Designing a minibinder for a gammaproteobacterial PH domain-containing protein

The target is a PH (Pleckstrin Homology) domain-containing protein from Gammaproteobacteria: MAPSSEIKFSVRYGLGEYLGIVKEHAFDTADALRELRGFKRKLSLFFLQSFATVMFLYKSARVGQCDFTINSESVTRQSKSATGSVSWSKVKIIHSYNLGYLIELESGAMPIPYRVLSDIQRDHFLKSSQEI

The starting binder is: MSEEERREFEAFRRAFMRLIEIVKELREAAKSSGASSDLVEFLTALIPILRIVLNLFDFDIFEEEEEKKQ

This is the structural model for those sequences.
Amino acid sequence: MAPSSEIKFSVRYGLGEYLGIVKEHAFDTADALRELRGFKRKLSLFFLQSFATVMFLYKSARVGQCDFTINSESVTRQSKSATGSVSWSKVKIIHSYNLGYLIELESGAMPIPYRVLSDIQRDHFLKSSQEI
Amino acid sequence: MSEEERREFEAFRRAFMRLIEIVKELREAAKSSGASSDLVEFLTALIPILRIVLNLFDFDIFEEEEEKKQ
Repeated sequence: MAPSSEIKFSVRYGLGEYLGIVKEHAFDTADALRELRGFKRKLSLFFLQSFATVMFLYKSARVGQCDFTINSESVTRQSKSATGSVSWSKVKIIHSYNLGYLIELESGAMPIPYRVLSDIQRDHFLKSSQEI
Repeated sequence: MSEEERREFEAFRRAFMRLIEIVKELREAAKSSGASSDLVEFLTALIPILRIVLNLFDFDIFEEEEEKKQ
């Protein structure tokens, strides 16, 4: 099977998994958060989760289910409100977190929970992302 | 998406970016006023937290609305 074949899947984001990925990403990338201890850390996490929840709720009704098409050239996300496409060349890094991948762009990021990917699709995703 | 939804989304995004700038200003004011290191550390951590939240919702039609130069 050619590696250039498309991977298609759909995601309807849940708040819990969204917050899980957000929390992991924050600890992965924000030294200032990682260095906090005690009440300061708890308060910072409270604000992280609060702002992420507000953002999630504000956008969730508008976006709805997202249909992804991934091939060797690009990642395309289609929702009821919009369709966006980004070339792999614009992807800064792909994070592998407990609940899913996070595709980080120069501006923006797209989470892909593992629950929507079969083992085969996950392998194809990793191979596609390694072709630069 | 409707033009009204797009305008609201852009306004919300801009307000959130302004919030990040306000937190940066508060951090600097706290440092110059001699506020506790705990407050300065908290404000310092809040900046990347807010930026992460913004970035996670930033992949959207709005990136194409950053003026492909009319």

All structures and binding outcomes here are computed predictions, not measurements.

True or false: V53F would boost the binder's affinity for the target? False; predicted affinity goes down. V53, in the binder's second helix, rests against the target's helical residues F51, A52 and M55. With phenylalanine there, the complex cannot be placed reliably. The ring may be too large for this spot, though there are no dependable new contacts to confirm that. V53 stays.

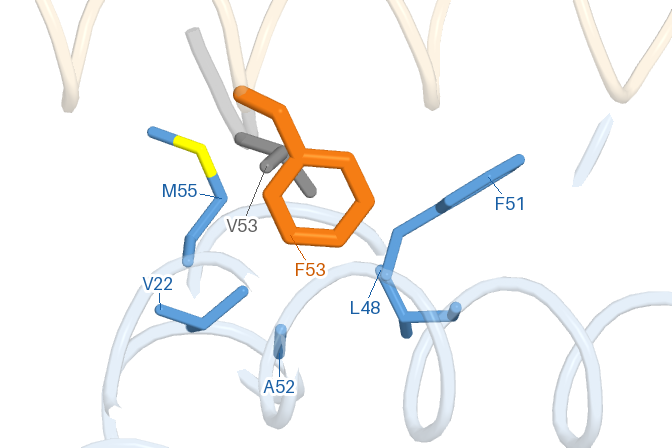
V53F near target F51, A52 and M55, with the old side chain in gray, the new one in orange and target residues in blue. In every panel, a dashed line is a polar contact in that particular model; the text counts only contacts that most of the models share.

Is F12V likely to hurt the interaction with the target? No, it is predicted to help. In the binder's first helix, phenylalanine and valine both lie against target M55 and Y58. A compact hydrophobic side chain seems to be enough here, but the unchanged partners do not explain the gain. F12V is carried forward.

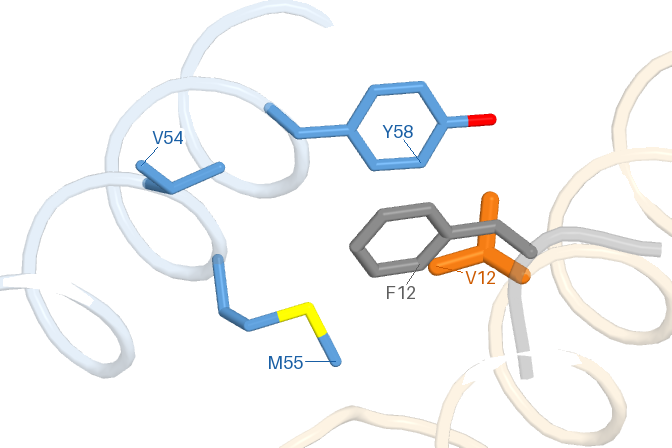
F12V beside target V54, M55 and Y58.

True or false: the N55H variant would outperform the best design so far? True, it is predicted to bind better. Binder N55, in the second helix, touches target G108 and shares a backbone hydrogen bond with A109. Histidine loses that bond in this model, but hydrogen-bonds to the target backbone at L105 and G108 and lies against S107 and G108. Its polar ring probably suits the exposed backbone of this loop. N55H is kept.

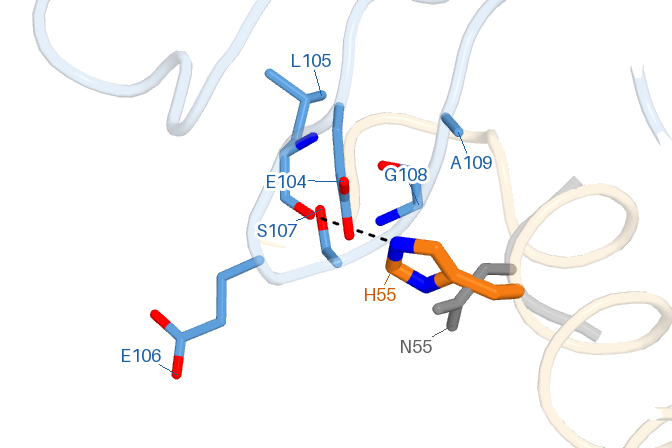
N55H beside the target stretch from E104 to A109.

True or false: E5K/L56F would strengthen binding? True, predicted affinity goes up. In the binder's first helix, E5 only grazes target S81, while K5 rests against it. In the second, L56 meets target V22, A109 and P111; F56 keeps these and adds Y18, I21, H25 and L102. Binder H55 also regains its backbone bond with target A109. Better filling of a largely hydrophobic pocket is a plausible cause, although neither change is tested alone. Both are kept.

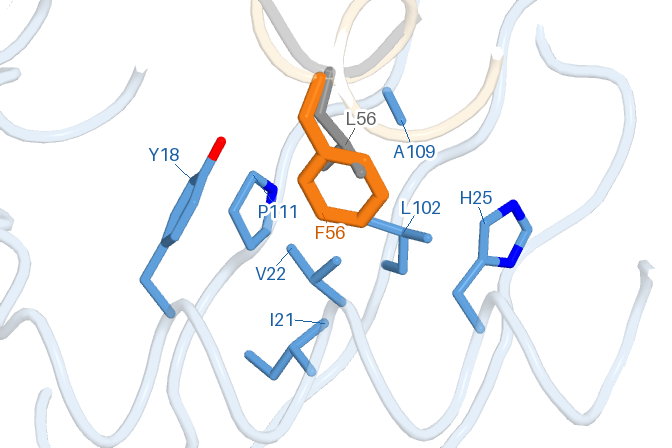
L56F among target Y18, I21, V22, H25, L102, A109 and P111.

Could D60E/E63R weaken the interaction? No, it is predicted to stay about the same. Binder D60, in the second helix, forms salt bridges with target K59 and R77; the longer E60 bridges only to R77 and leans on K59. In the loop that follows, binder E63 brushes target S85, whereas R63 lies along G84 and S85 and hydrogen-bonds to the G84 backbone. Binder F57 loses a backbone hydrogen bond to target K59. Gains and losses may cancel, and neither change is kept.

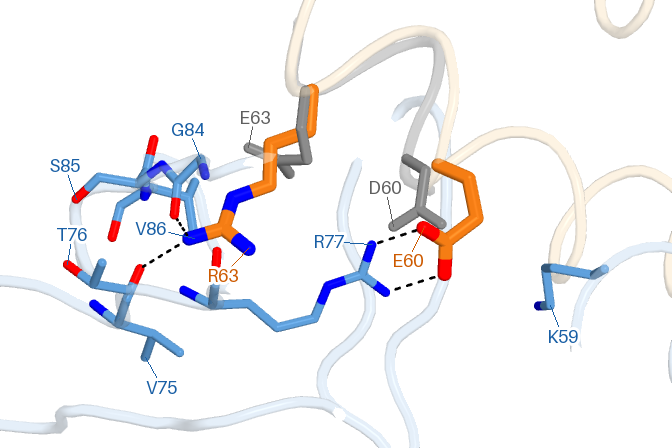
D60E and E63R near target K59, R77, G84 and S85.

True or false: the F59W variant would beat the best design so far? False, the two are predicted to roughly tie. Binder F59, late in the second helix, sits against target R77, L105 and M110. Tryptophan keeps R77 and reaches K59 but leaves L105 and M110. The larger ring appears to trade one surface for another, so F59 remains for the next trial.

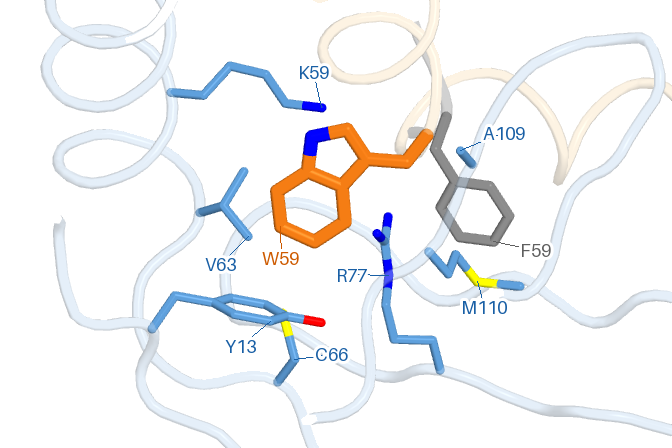
F59W near target K59, R77, A109 and M110.

True or false: D60W would raise affinity? False; predicted affinity stays about level. The binder's aspartate gives up its salt bridges with target K59 and R77, and tryptophan lies against R77 instead. An aromatic ring can pack well on arginine, which may compensate, or the salt bridges may contribute little. D60 stays.

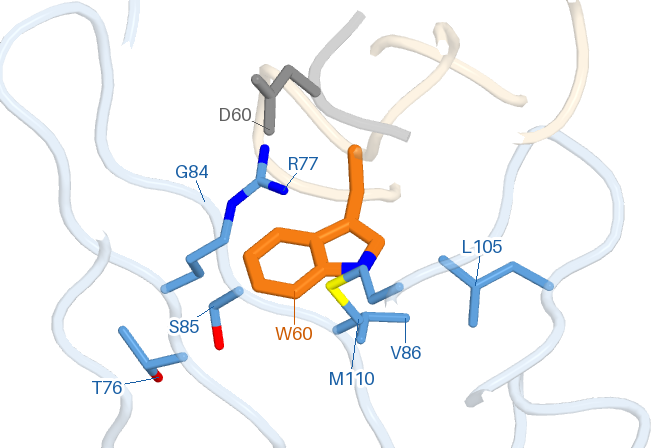
D60W near target R77, L105 and M110, with the old binder laid onto the new pose.

Is F9K/H55E likely to harm binding? Yes, the predicted loss is large. F9, in the binder's first helix, covers target Y58, R62 and V63, while K9 finds no lasting partner. Binder E55 gains a hydrogen bond to target H25, but loses histidine's bonds to the L105 and G108 backbone and sits near the negative E104. Lost packing and charge repulsion could both contribute, despite new contacts from binder F59 and F62. Both changes are dropped.

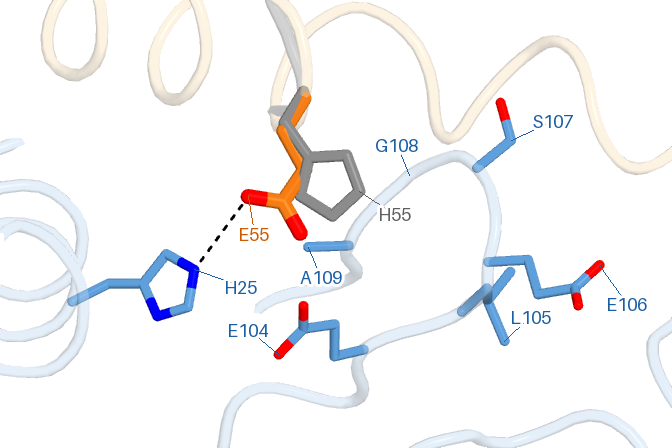
H55E near target H25 and the stretch from E104 to A109.

True or false: the E8F variant would outperform the best design so far? False, it is predicted to underperform. E8, in the binder's first helix, touches and hydrogen-bonds to target Y58 and forms a salt bridge with R62. Phenylalanine keeps only the packing on Y58. Nearby, binder F9 slips off target R62 and binder V12 off target Y58. The carboxylate probably helps hold this helix in position, and E8 stays.

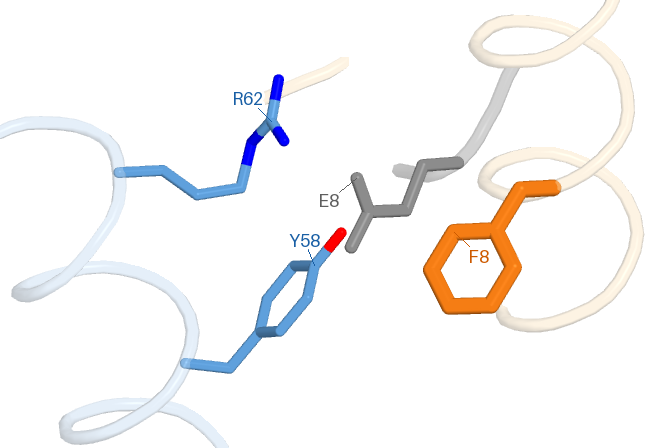
E8F beside target Y58 and R62.

True or false: F16L would improve affinity? False; the prediction is about level. F16, in the binder's first helix, spans target F51 and M55, while leucine reaches only M55. Binder F57 also loses its backbone bond to target K59. A smaller hydrophobic residue seems tolerable here but offers no advantage, so F16 stays.

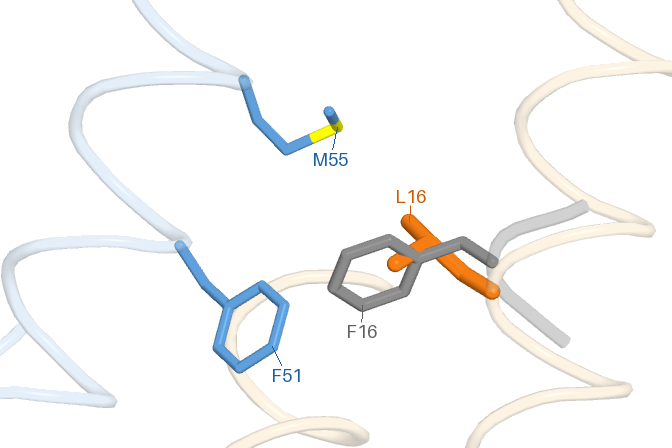
F16L beside target F51 and M55.

Would M1I/P48L hurt the interaction? Yes, it is predicted to. At the binder's tip, I1 still touches target S81 and A82 but lacks M1's backbone hydrogen bond with S81. In the second helix, L48 meets target A30 just as proline does. Binder I49 gains target L33, but binder V12, F42 and A45 lose target M55, S44 and A32, respectively. These scattered losses suggest a shift in the fit that cannot be assigned to either change. Neither is kept.

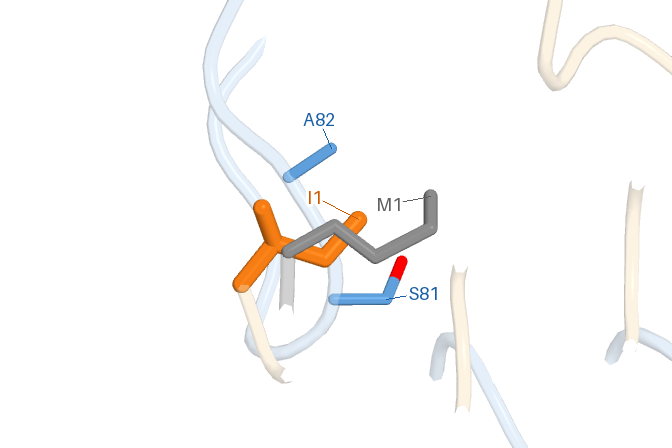
M1I beside target S81 and A82.

True or false: the K31V/I49A/F59W variant would surpass the best design so far? True, it is predicted to bind better. Position 31, in the binder's first helix, has no steady target partner before or after. In the second helix, I49 meets target S44 and L48, the smaller A49 meets only L48, and binder A45 gains target L33. W59 leaves target L105, keeps R77 and M110, and adds K59, C66, G108 and A109.

Since F59W alone is predicted to make little difference, the gain seems to need at least one of the other changes. Perhaps less bulk at position 49 lets the helix settle and the tryptophan fit more fully. All three are carried forward.

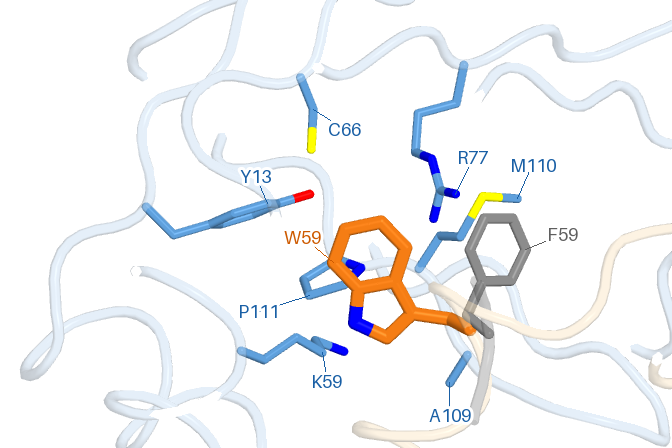
F59W among target K59, C66, R77, A109 and M110.

True or false: S2P/F9L/I61P would boost affinity? False; predicted affinity falls. Binder position 2, in the opening loop, has no steady target contact either way. L9 keeps phenylalanine's partners, target Y58 and R62, and adds K59. Binder P61 touches target L105, where I61 has no partner. However, binder E8 stops packing on target Y58, and binder F56 loses its backbone bond to target K59. Proline may disturb the second helix, but this trial cannot separate the causes. None of the changes is kept.

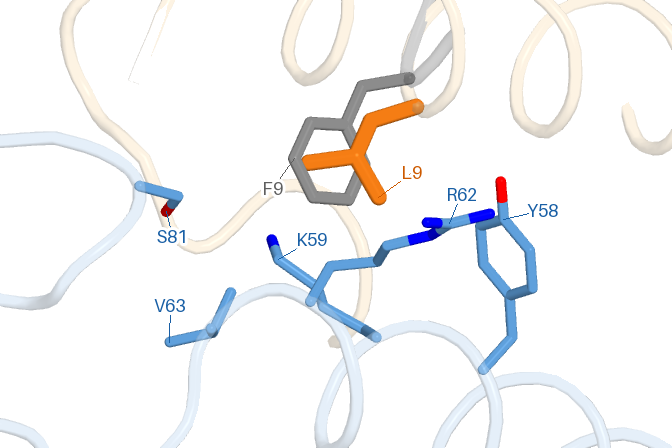
F9L near target Y58, K59 and R62.

Is K5R/F9R likely to weaken binding? Yes, it is predicted to weaken it. Binder K5 skims target R62, K80 and S81, and F9 rests on Y58 and R62; neither arginine holds a steady contact. Binder W59 also loses target R77 and A109. As with lysine at position 9, a positive side chain may be a poor substitute for a ring so close to target R62, although K5R could contribute too. Both are dropped.

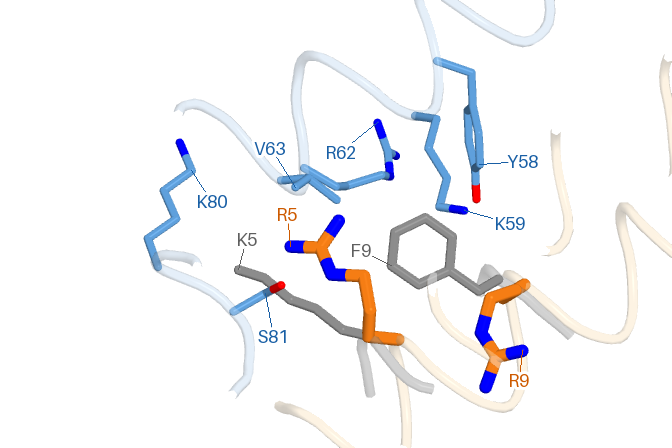
K5R and F9R near target Y58, R62, K80 and S81.

True or false: F9L alone would outperform the best design so far? False, it is predicted to bind less well. Leucine keeps target Y58 but here loses R62. Binder F57 also leaves target Y58 and binder M1 leaves target A82, while binder E63 gains target R77. The earlier L9 variant fares worse even with R62 in reach, so the ring's broad, flat shape may matter more than simply touching that residue. F9 stays.

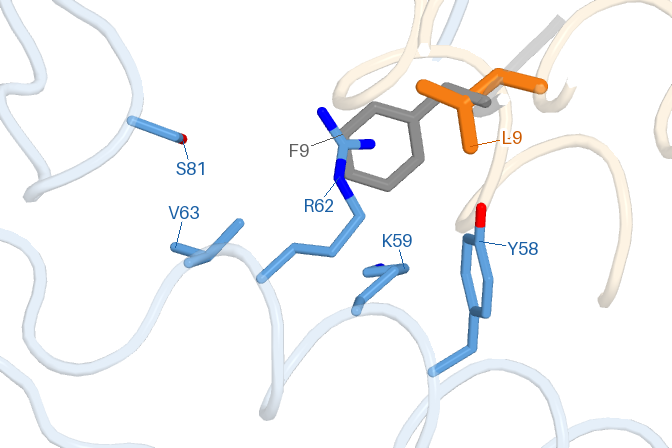
F9L near target Y58, R62 and V63.

True or false: L54D/I61P would increase affinity? False; predicted affinity drops sharply. Both positions lie in the binder's second helix, and neither holds a steady target contact before or after. Binder F56 again loses its backbone bond to target K59, but the contacts explain little of so large a fall. Aspartate may upset the binder's own hydrophobic packing, and proline, lacking a backbone NH, may distort the helix. Neither is kept.

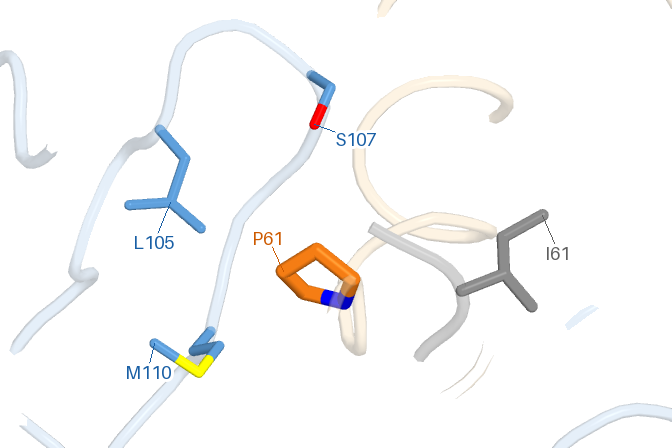
I61P near target L105, S107 and M110.

The best design overall carries E5K/F12V/K31V/I49A/N55H/L56F/F59W. It has a confidently modelled interface and is predicted to bind far better than the start.

Its sequence is: MSEEKRREFEAVRRAFMRLIEIVKELREAAVSSGASSDLVEFLTALIPALRIVLHFFDWDIFEEEEEKKQ

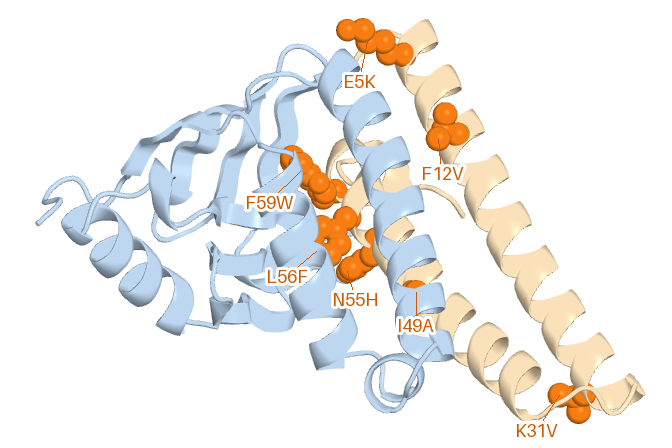
The whole final complex, with the target in pale blue, the binder in pale orange and side chains that differ from the start as orange spheres.

The predictions favor a hydrophobic face against the target's F47, L48, F51 and M55, supplied by binder V12, F16, L19, F42, L46, A49, L50, V53 and F57. Size matters locally: valine is preferred to phenylalanine at binder positions 12 and 53, while position 16 tolerates leucine. Large rings suit other sites. Binder F9 covers target Y58 and R62, and F56, introduced with E5K, fills the pocket around target Y18, V22 and P111. Binder W59 lies between target K59, R77 and M110, with a predicted benefit only alongside K31V/I49A.

Among polar residues, the predictions favor an acid at binder position 8, facing target Y58 and R62, and histidine at 55, against the target loop around G108. Binder D38 and E41 pair with target K40, though their importance is untested, and the salt bridges of binder D60 appear replaceable.

The changes to avoid are a bulky ring at binder position 53, loss of the acid at 8, and leucine at 9. Variants with a positive charge at 9, an acid at 54 or 55, proline at 61, or M1I/P48L are also predicted to bind less well, although each of those results comes from a combination of changes.